# Side-chain swaps in a minibinder against lumazine synthase

The binder covered an exposed β-strand edge and the neighboring helix face of its target, 6,7-dimethyl-8-ribityllumazine synthase from Gammaproteobacteria. This surface had a hydrophobic middle and a rim of acidic and basic side chains. The 65-residue minibinder paired its third strand with the target's strand and laid its second helix across the hydrophobic patch.

Target sequence: MQYSKPAEDLKPVKSFPVAIITSQFNSDITAALKEGAVDQLRKRGIEDKDILLFDVPGAIEIPLVAQRIASKKMAKAIITLGSVIRGDTSHYDLVCDVVSDGCMRVCLDHSIPVLFGVLTTENNEQAWDRLGGKYGHKGREVADCAVAMHELLTNLG

Starting binder: QTERQRRFNYTKDPVGEDLVVEVKQKEGESLAEFVDTALEVYERLKARNGDLYPHIIINLIGLNR

Structure prediction before any mutation:
Amino acid sequence: MQYSKPAEDLKPVKSFPVAIITSQFNSDITAALKEGAVDQLRKRGIEDKDILLFDVPGAIEIPLVAQRIASKKMAKAIITLGSVIRGDTSHYDLVCDVVSDGCMRVCLDHSIPVLFGVLTTENNEQAWDRLGGKYGHKGREVADCAVAMHELLTNLG
Amino acid sequence: QTERQRRFNYTKDPVGEDLVVEVKQKEGESLAEFVDTALEVYERLKARNGDLYPHIIINLIGLNR
Repeated sequence: MQYSKPAEDLKPVKSFPVAIITSQFNSDITAALKEGAVDQLRKRGIEDKDILLFDVPGAIEIPLVAQRIASKKMAKAIITLGSVIRGDTSHYDLVCDVVSDGCMRVCLDHSIPVLFGVLTTENNEQAWDRLGGKYGHKGREVADCAVAMHELLTNLG
Repeated sequence: QTERQRRFNYTKDPVGEDLVVEVKQKEGESLAEFVDTALEVYERLKARNGDLYPHIIINLIGLNR
């Protein structure tokens, strides 16, 4: 008899603290990201008391809040959610680089998964395409990645 | 309005009955001090009230004002 279902969908995980940092810029998009991430964490067995929620003004603020959460050992994984949509200048590229590099720095400096759920798109329609349509739901995807990375790191050490 | 209400604003989320706390940056407060204060508020609320609400949400206000 061959078992064909994904092991992740069938295996409950032991709940662990997960922080979610959500940018308030483009808030309808980021609310949809957050809703999917929270719902998916619950489906993976994370208890509501272990889901720590922080709303920040914009994507630029994400790395500092993540660093402080990691430094205080408040969570075992950090999910970052935002939406940065290209404008007329190179400002978009600088914001995207600062946020992604800052989140990577936190991850490596503190040995903690930092899941990058910041949509970086050319327009609104592209952002919405990542929120439950043909291309899946980014918020749910990063929640699954947070669980997977936590399990991986727990097994390594 | 009191000084406490200007610095911290506590509301229940009408839909999910979450506790929402808005933490406002004080004039002259560094970004790091502001973030650490918000995280301390979260930890205090969780320790005292964590089982009373589905979630505790900290909304950091004023960084871009």

All structures and effects on binding were computed, not measured, with each verdict resting on how a predicted interface was rated. Every round compared a variant with the incumbent, the best design up to that point, and every swap was in the binder.

## Round 1: Y42L

Y42L, in the second helix, was predicted to weaken binding. The tyrosine had rested against target L52, F54 and M74, spanning the strand and a nearby loop. With leucine, the binder could not be placed reliably. Leucine is hydrophobic too, so the likely problem was losing the reach and broad face of the aromatic ring. Y42 stayed.

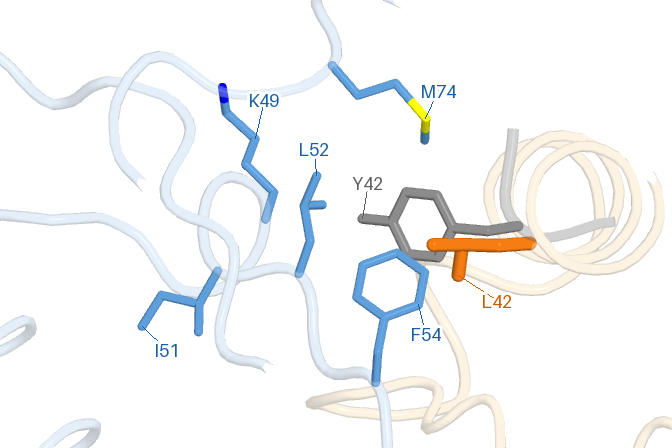
Y42L near target K49, I51, L52, F54 and M74, with the old side chain in gray, the new one in orange and target residues in blue. Here and below, any dashes link polar atoms that lie close in one sampled model; a bond that most other predictions lack is treated as absent in the text.

## Round 2: I57W

I57W, in the third strand, underperformed in silico. Isoleucine had leaned on target L53, whereas the tryptophan variant gave no trustworthy binding mode. A β-branched residue suits a strand, and the much larger indole may have been hard to fit beside the target. The starting design remained the incumbent.

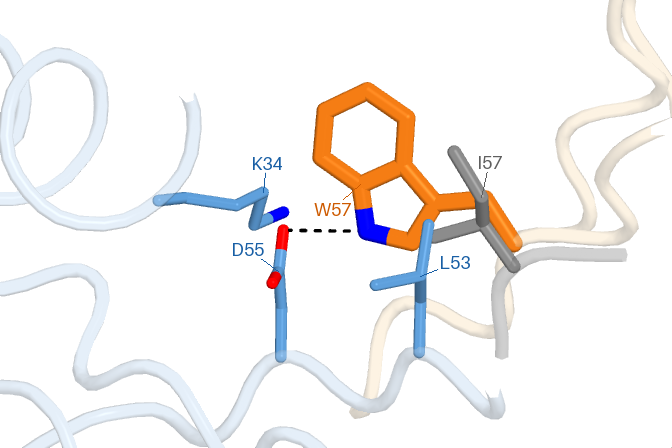
I57W with target K34, L53 and D55.

## Round 3: L31W

The second-helix swap L31W was favored by the calculation. Leucine had reached only target L64, while tryptophan kept that contact and extended to target P57 and E61. Binder V35 lost its own contact with L64, but the wider ring plausibly buried enough extra surface to compensate. W31 was carried forward.

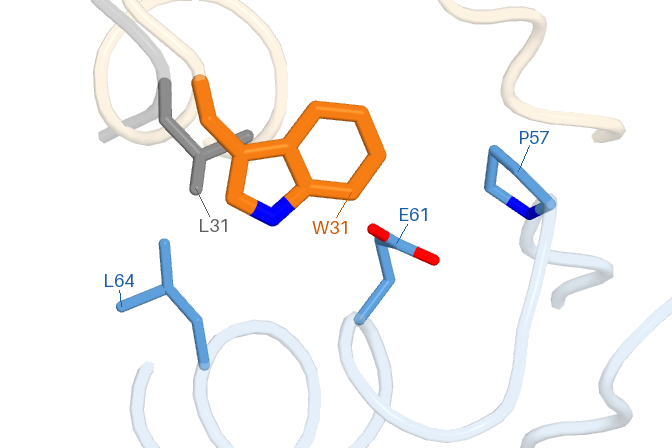
L31W beside target P57, E61 and L64.

## Round 4: I58R

I58R, in the third strand, was computed to be strongly unfavorable. The isoleucine had made backbone hydrogen bonds with target L53 and D55 and set its side chain against target F54. No dependable complex emerged with arginine. It has the same backbone groups, so the probable cost was forcing a charge into a hydrophobic spot at the center of the strand pairing. The swap was dropped.

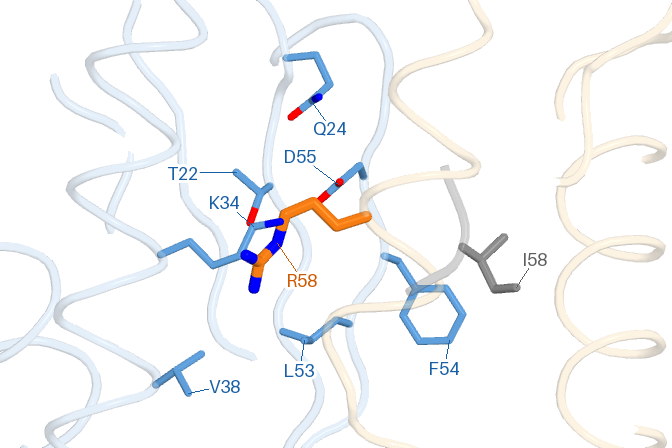
I58R laid onto the earlier design's pose, with target T22, Q24, K34, V38, L53, F54 and D55.

## Round 5: I57E

I57E left predicted binding about the same. Glutamate retained isoleucine's contact with target L53 and formed a salt bridge with target K34, but it also sat against the like-charged target D55. Elsewhere, binder E43 paired with target K72, binder P54 settled against target D48, and binder H55 lost a hydrogen bond to target R42. The gains and penalties may have canceled, and the incumbent kept I57.

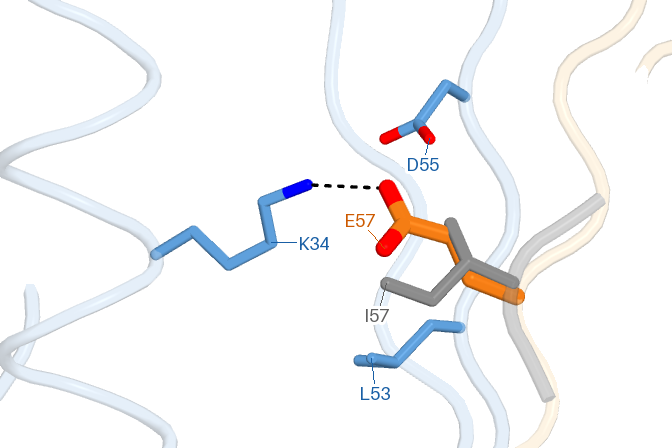
I57E among target K34, L53 and D55.

## Round 6: W31F and N59R

Together, W31F in the second helix and N59R in the third strand made no appreciable difference in silico. Phenylalanine held on to target E61 and L64 but lacked tryptophan's contact with P57. Arginine touched target D55, as asparagine had, and added a salt bridge to it, while binder H55 lost its hydrogen bond to target R42. The new charge pair might have offset the smaller ring, but neither swap was tested alone. Neither was kept.

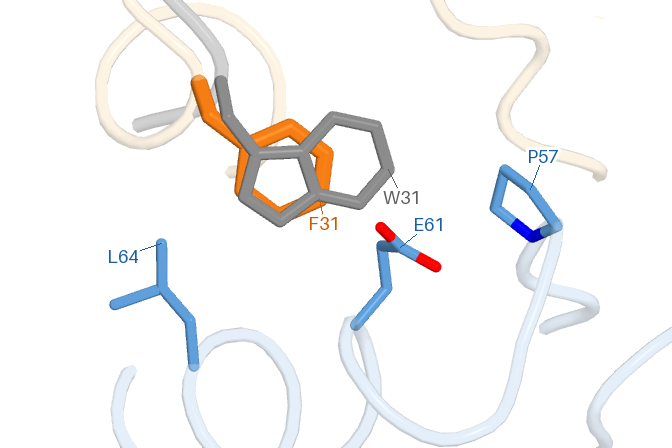
W31F with target P57, E61 and L64.

## Round 7: L60K

L60K, in the third strand, was predicted to weaken binding sharply. Leucine had shared a backbone hydrogen bond with target D55, and the lysine variant had no well-defined placement. That bond alone did not explain a side-chain preference, though the nearby target V56, P57 and V65 suggested surroundings too nonpolar for a charge. L60 stayed.

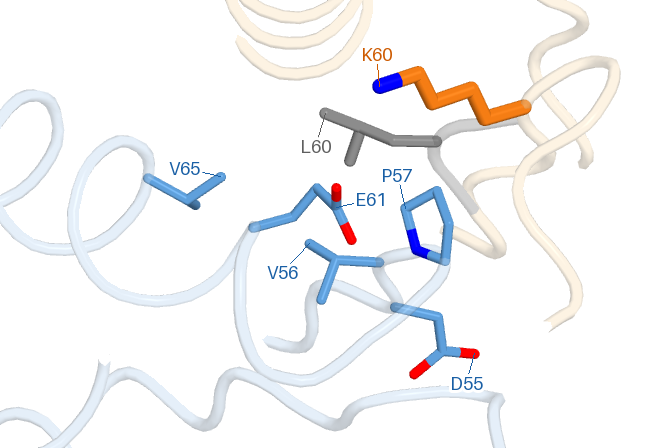
L60K laid onto the earlier design's pose, with target D55, V56, P57, E61 and V65.

## Round 8: W31Y

W31Y was disfavored by the calculation. Tyrosine met target E61 and L64 but, like leucine and phenylalanine at this position, missed target P57. Tryptophan's advantage plausibly came from that extra reach, with the caveat that phenylalanine had tied with it when accompanied by N59R. The incumbent retained W31.

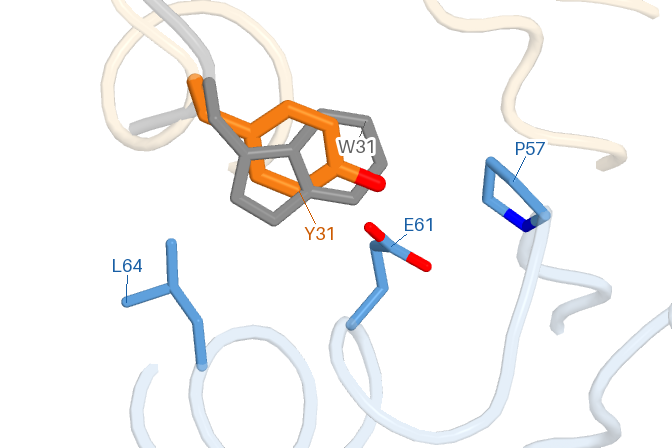
W31Y next to target P57, E61 and L64.

## Round 9: P54T

P54T, in the loop before the third strand, was predicted to strengthen binding. Proline had only grazed target D48 and K49, whereas threonine rested against D48. Binder E43 also gained a salt bridge with target K72, and binder H55 lost its hydrogen bond to target R42.

Removing proline's backbone constraint may have let the loop sit more comfortably. Similar contact shifts had brought no gain in round 5, however, so they were an incomplete explanation. T54 joined W31 in the incumbent.

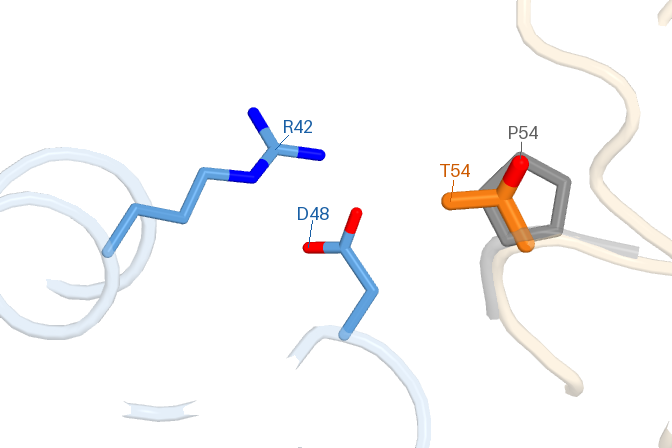
P54T with target R42 and D48.

## Round 10: L60R

L60R underperformed badly in silico. Where leucine had supported a backbone hydrogen bond to target D55, arginine left the binder's position uncertain. Both long, basic side chains had now fared poorly here despite the acidic target D55 and E61 nearby, consistent with a site better suited to a nonpolar group. The incumbent was unchanged.

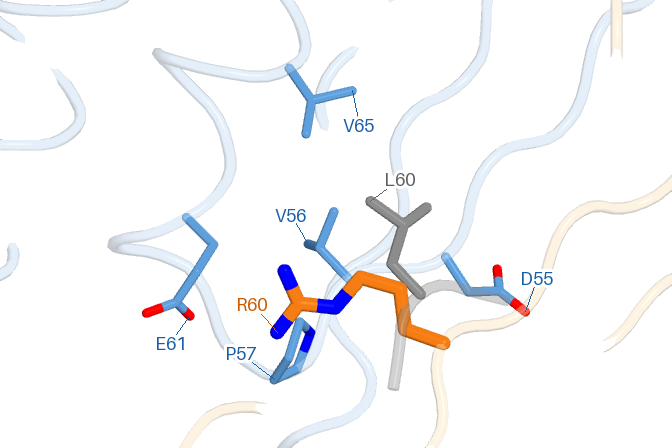
L60R near target D55, V56, P57, E61 and V65.

## Round 11: D36Y and T54N

The pair D36Y and T54N was strongly disfavored by the calculation. In the second helix, binder D36 had formed a salt bridge with target R68, and in the loop, binder T54 had contacted target D48. The variant yielded no reliable complex to inspect. Tyrosine could not have preserved the charge pair, but the loop change may also have mattered, so the blame could not be divided. Both swaps were discarded.

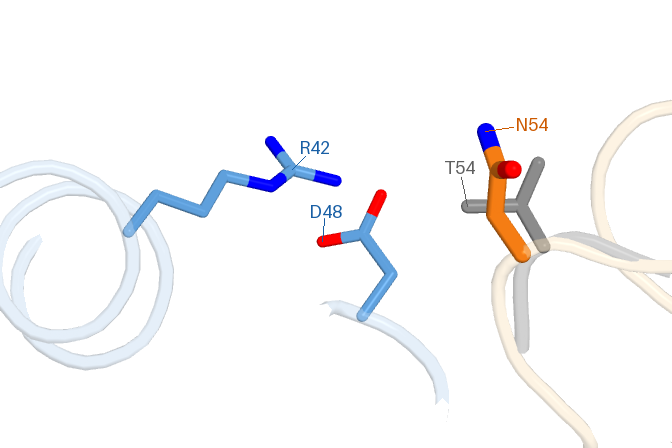
T54N beside target R42 and D48.

## Round 12: H55G

H55G, at the start of the third strand, was computed to be highly unfavorable. Histidine had hydrogen-bonded to target D48 and lain against both that residue and target L53. With glycine, no convincing arrangement was found. Removing the side chain probably cost those interactions and also loosened the strand, since glycine is very flexible. H55 was retained.

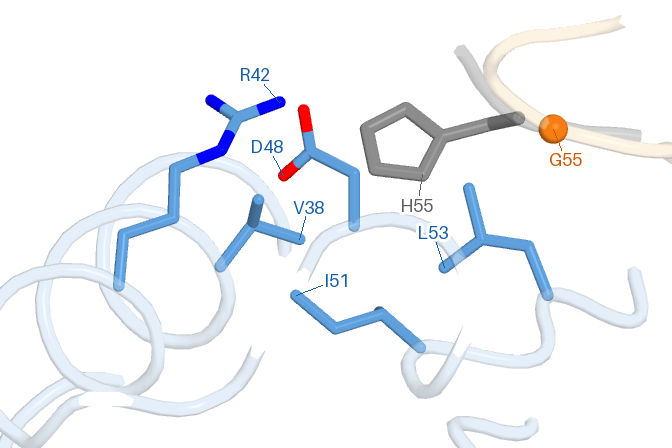
H55G with target V38, R42, D48, I51 and L53.

## Round 13: D13E and R65Q

The variant with D13E in the first strand and R65Q at the C-terminus outperformed the incumbent in silico. Neither position touched the target consistently before or after, so contacts did not explain the gain. An effect on the binder's own fold or overall charge was possible, but neither swap could be credited alone. Both were carried forward.

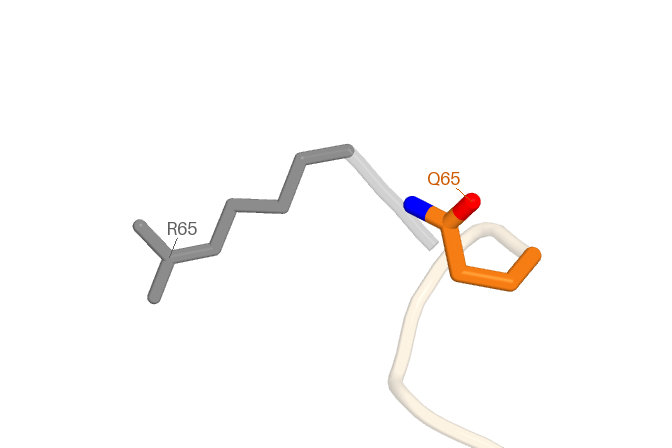
R65Q with the old binder laid onto the new pose and no target residue close enough to draw.

## Round 14: R4E

R4E, in the first helix, was computed to be favorable. Neither arginine nor glutamate had a lasting contact with the target, so any explanation was indirect. Glutamate near a helix's N-terminus generally suits the helix dipole, and the charge reversal could also have altered longer-range electrostatics. This variant became the incumbent.

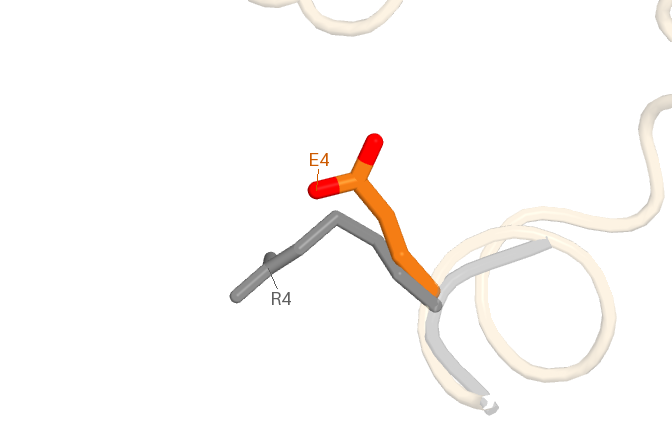
R4E, with no target residue near enough to be shown.

## Round 15: L60F

L60F was predicted to weaken binding greatly. Phenylalanine preserved leucine's backbone hydrogen bond to target D55 and added contacts with target F54, V56 and V65. Binder E43 also picked up target M74, and binder H55 picked up target I51.

These added contacts did not account for the loss. The rigid ring may have crowded the site or strained the binder, which, alongside the lysine and arginine results, suggested a limit on size as well as polarity. Leucine stayed.

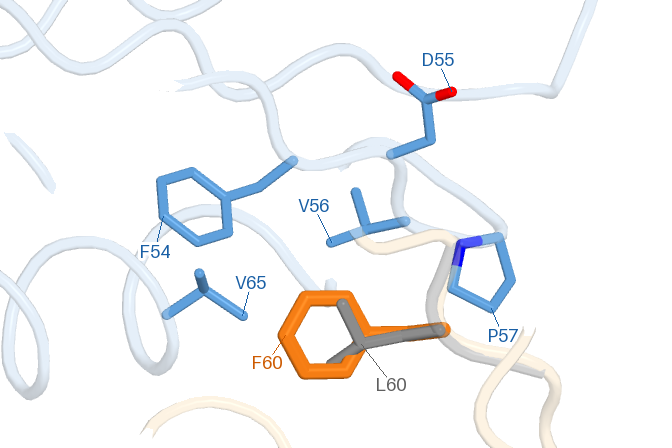
L60F among target F54, D55, V56, P57 and V65.

## Round 16: T11S

T11S, in the first strand, was computed to be roughly neutral. Neither threonine nor serine engaged the target in a sustained way. The salt bridge between binder E43 and target K72 disappeared without a clear penalty, suggesting that it contributed little. The incumbent kept T11.

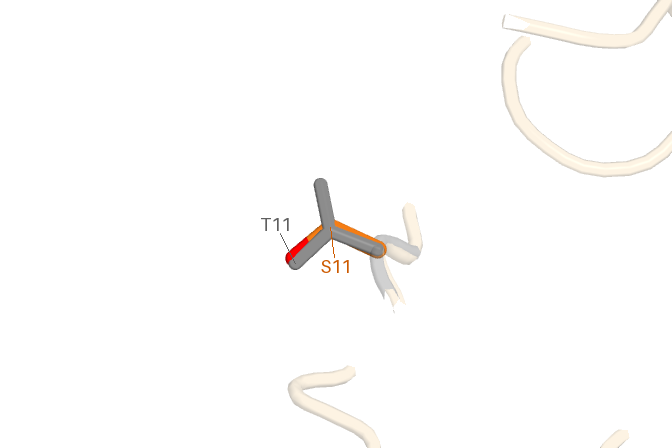
T11S, with no target residue within drawing range.

## Round 17: E43F and I56L

Combining E43F in the second helix with I56L in the third strand was heavily disfavored by the calculation. Phenylalanine gave up glutamate's salt bridge with target K72 and found no stable partner, while binder position 56 only brushed target L53 with either side chain.

The same bridge had been lost harmlessly in round 16, so it was unlikely to be the whole cause. An exposed aromatic ring or disturbed packing within the binder could have contributed, but the swaps were not separated. Neither was adopted.

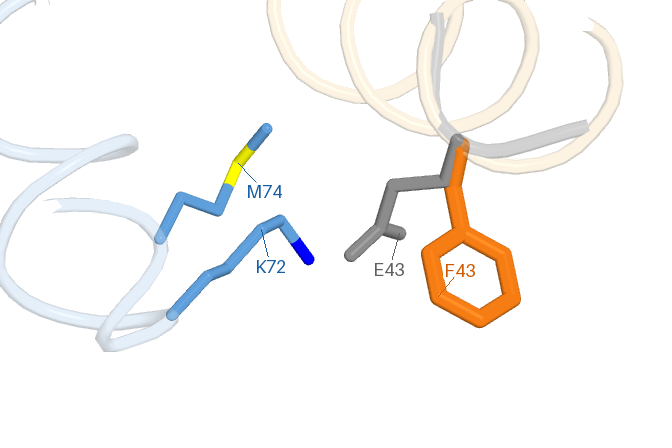
E43F with target K72 and M74.

## The best design and what this target wants

The best design was the incumbent from round 14, carrying R4E, D13E, L31W, P54T and R65Q. It far outperformed the starting binder in silico, and its interface was predicted with confidence.

Final binder: QTEEQRRFNYTKEPVGEDLVVEVKQKEGESWAEFVDTALEVYERLKARNGDLYTHIIINLIGLNQ

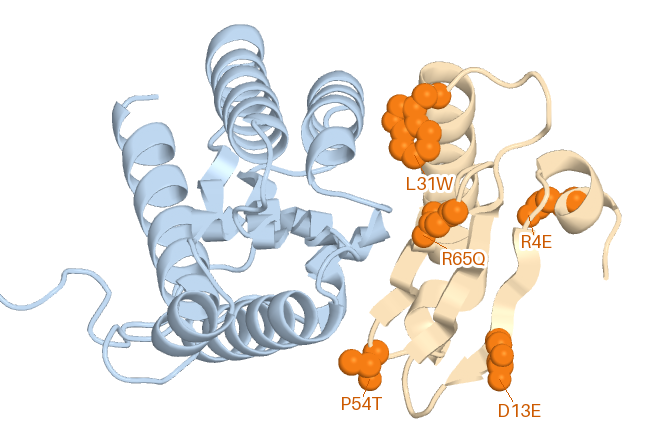
The whole final complex, with the target in pale blue, the binder in pale orange and side chains that differ from the start as orange spheres.

In the final model, binder V35 again touched target L64. Binder Q65 lay against target P57, although that contact had not been consistent when the swap was introduced.

Along the binder's second helix, the predictions favored large aromatics at two positions: tryptophan at 31, covering target P57, E61 and L64, and tyrosine at 42, covering target L52, F54 and M74. Between them, binder V35 and L39 supplied aliphatic contacts to the target helix. Around the rim, binder D36 and E43 paired with target R68 and K72, and binder K46 hydrogen-bonded to the backbone of target K49. Binder V35, L39 and K46 were never varied, so their roles rested on the modelled structure alone.

Along the third strand, the predictions favored backbone pairing with target L53 and D55 through medium-sized aliphatic residues, binder I58 and L60. Leading into that pairing, they preferred threonine to proline at binder position 54 and histidine to glycine at 55, both against target D48. Binder position 57 tolerated isoleucine or glutamate. Away from the main interface, the favored variants made the binder more negative, for reasons the contacts did not reveal.

The predictions argued against arginine at binder position 58, basic residues or phenylalanine at 60, tryptophan at 57 and glycine at 55, as well as trimming W31 to tyrosine or Y42 to leucine. They also disfavored D36Y with T54N and E43F with I56L, each judged only as a pair.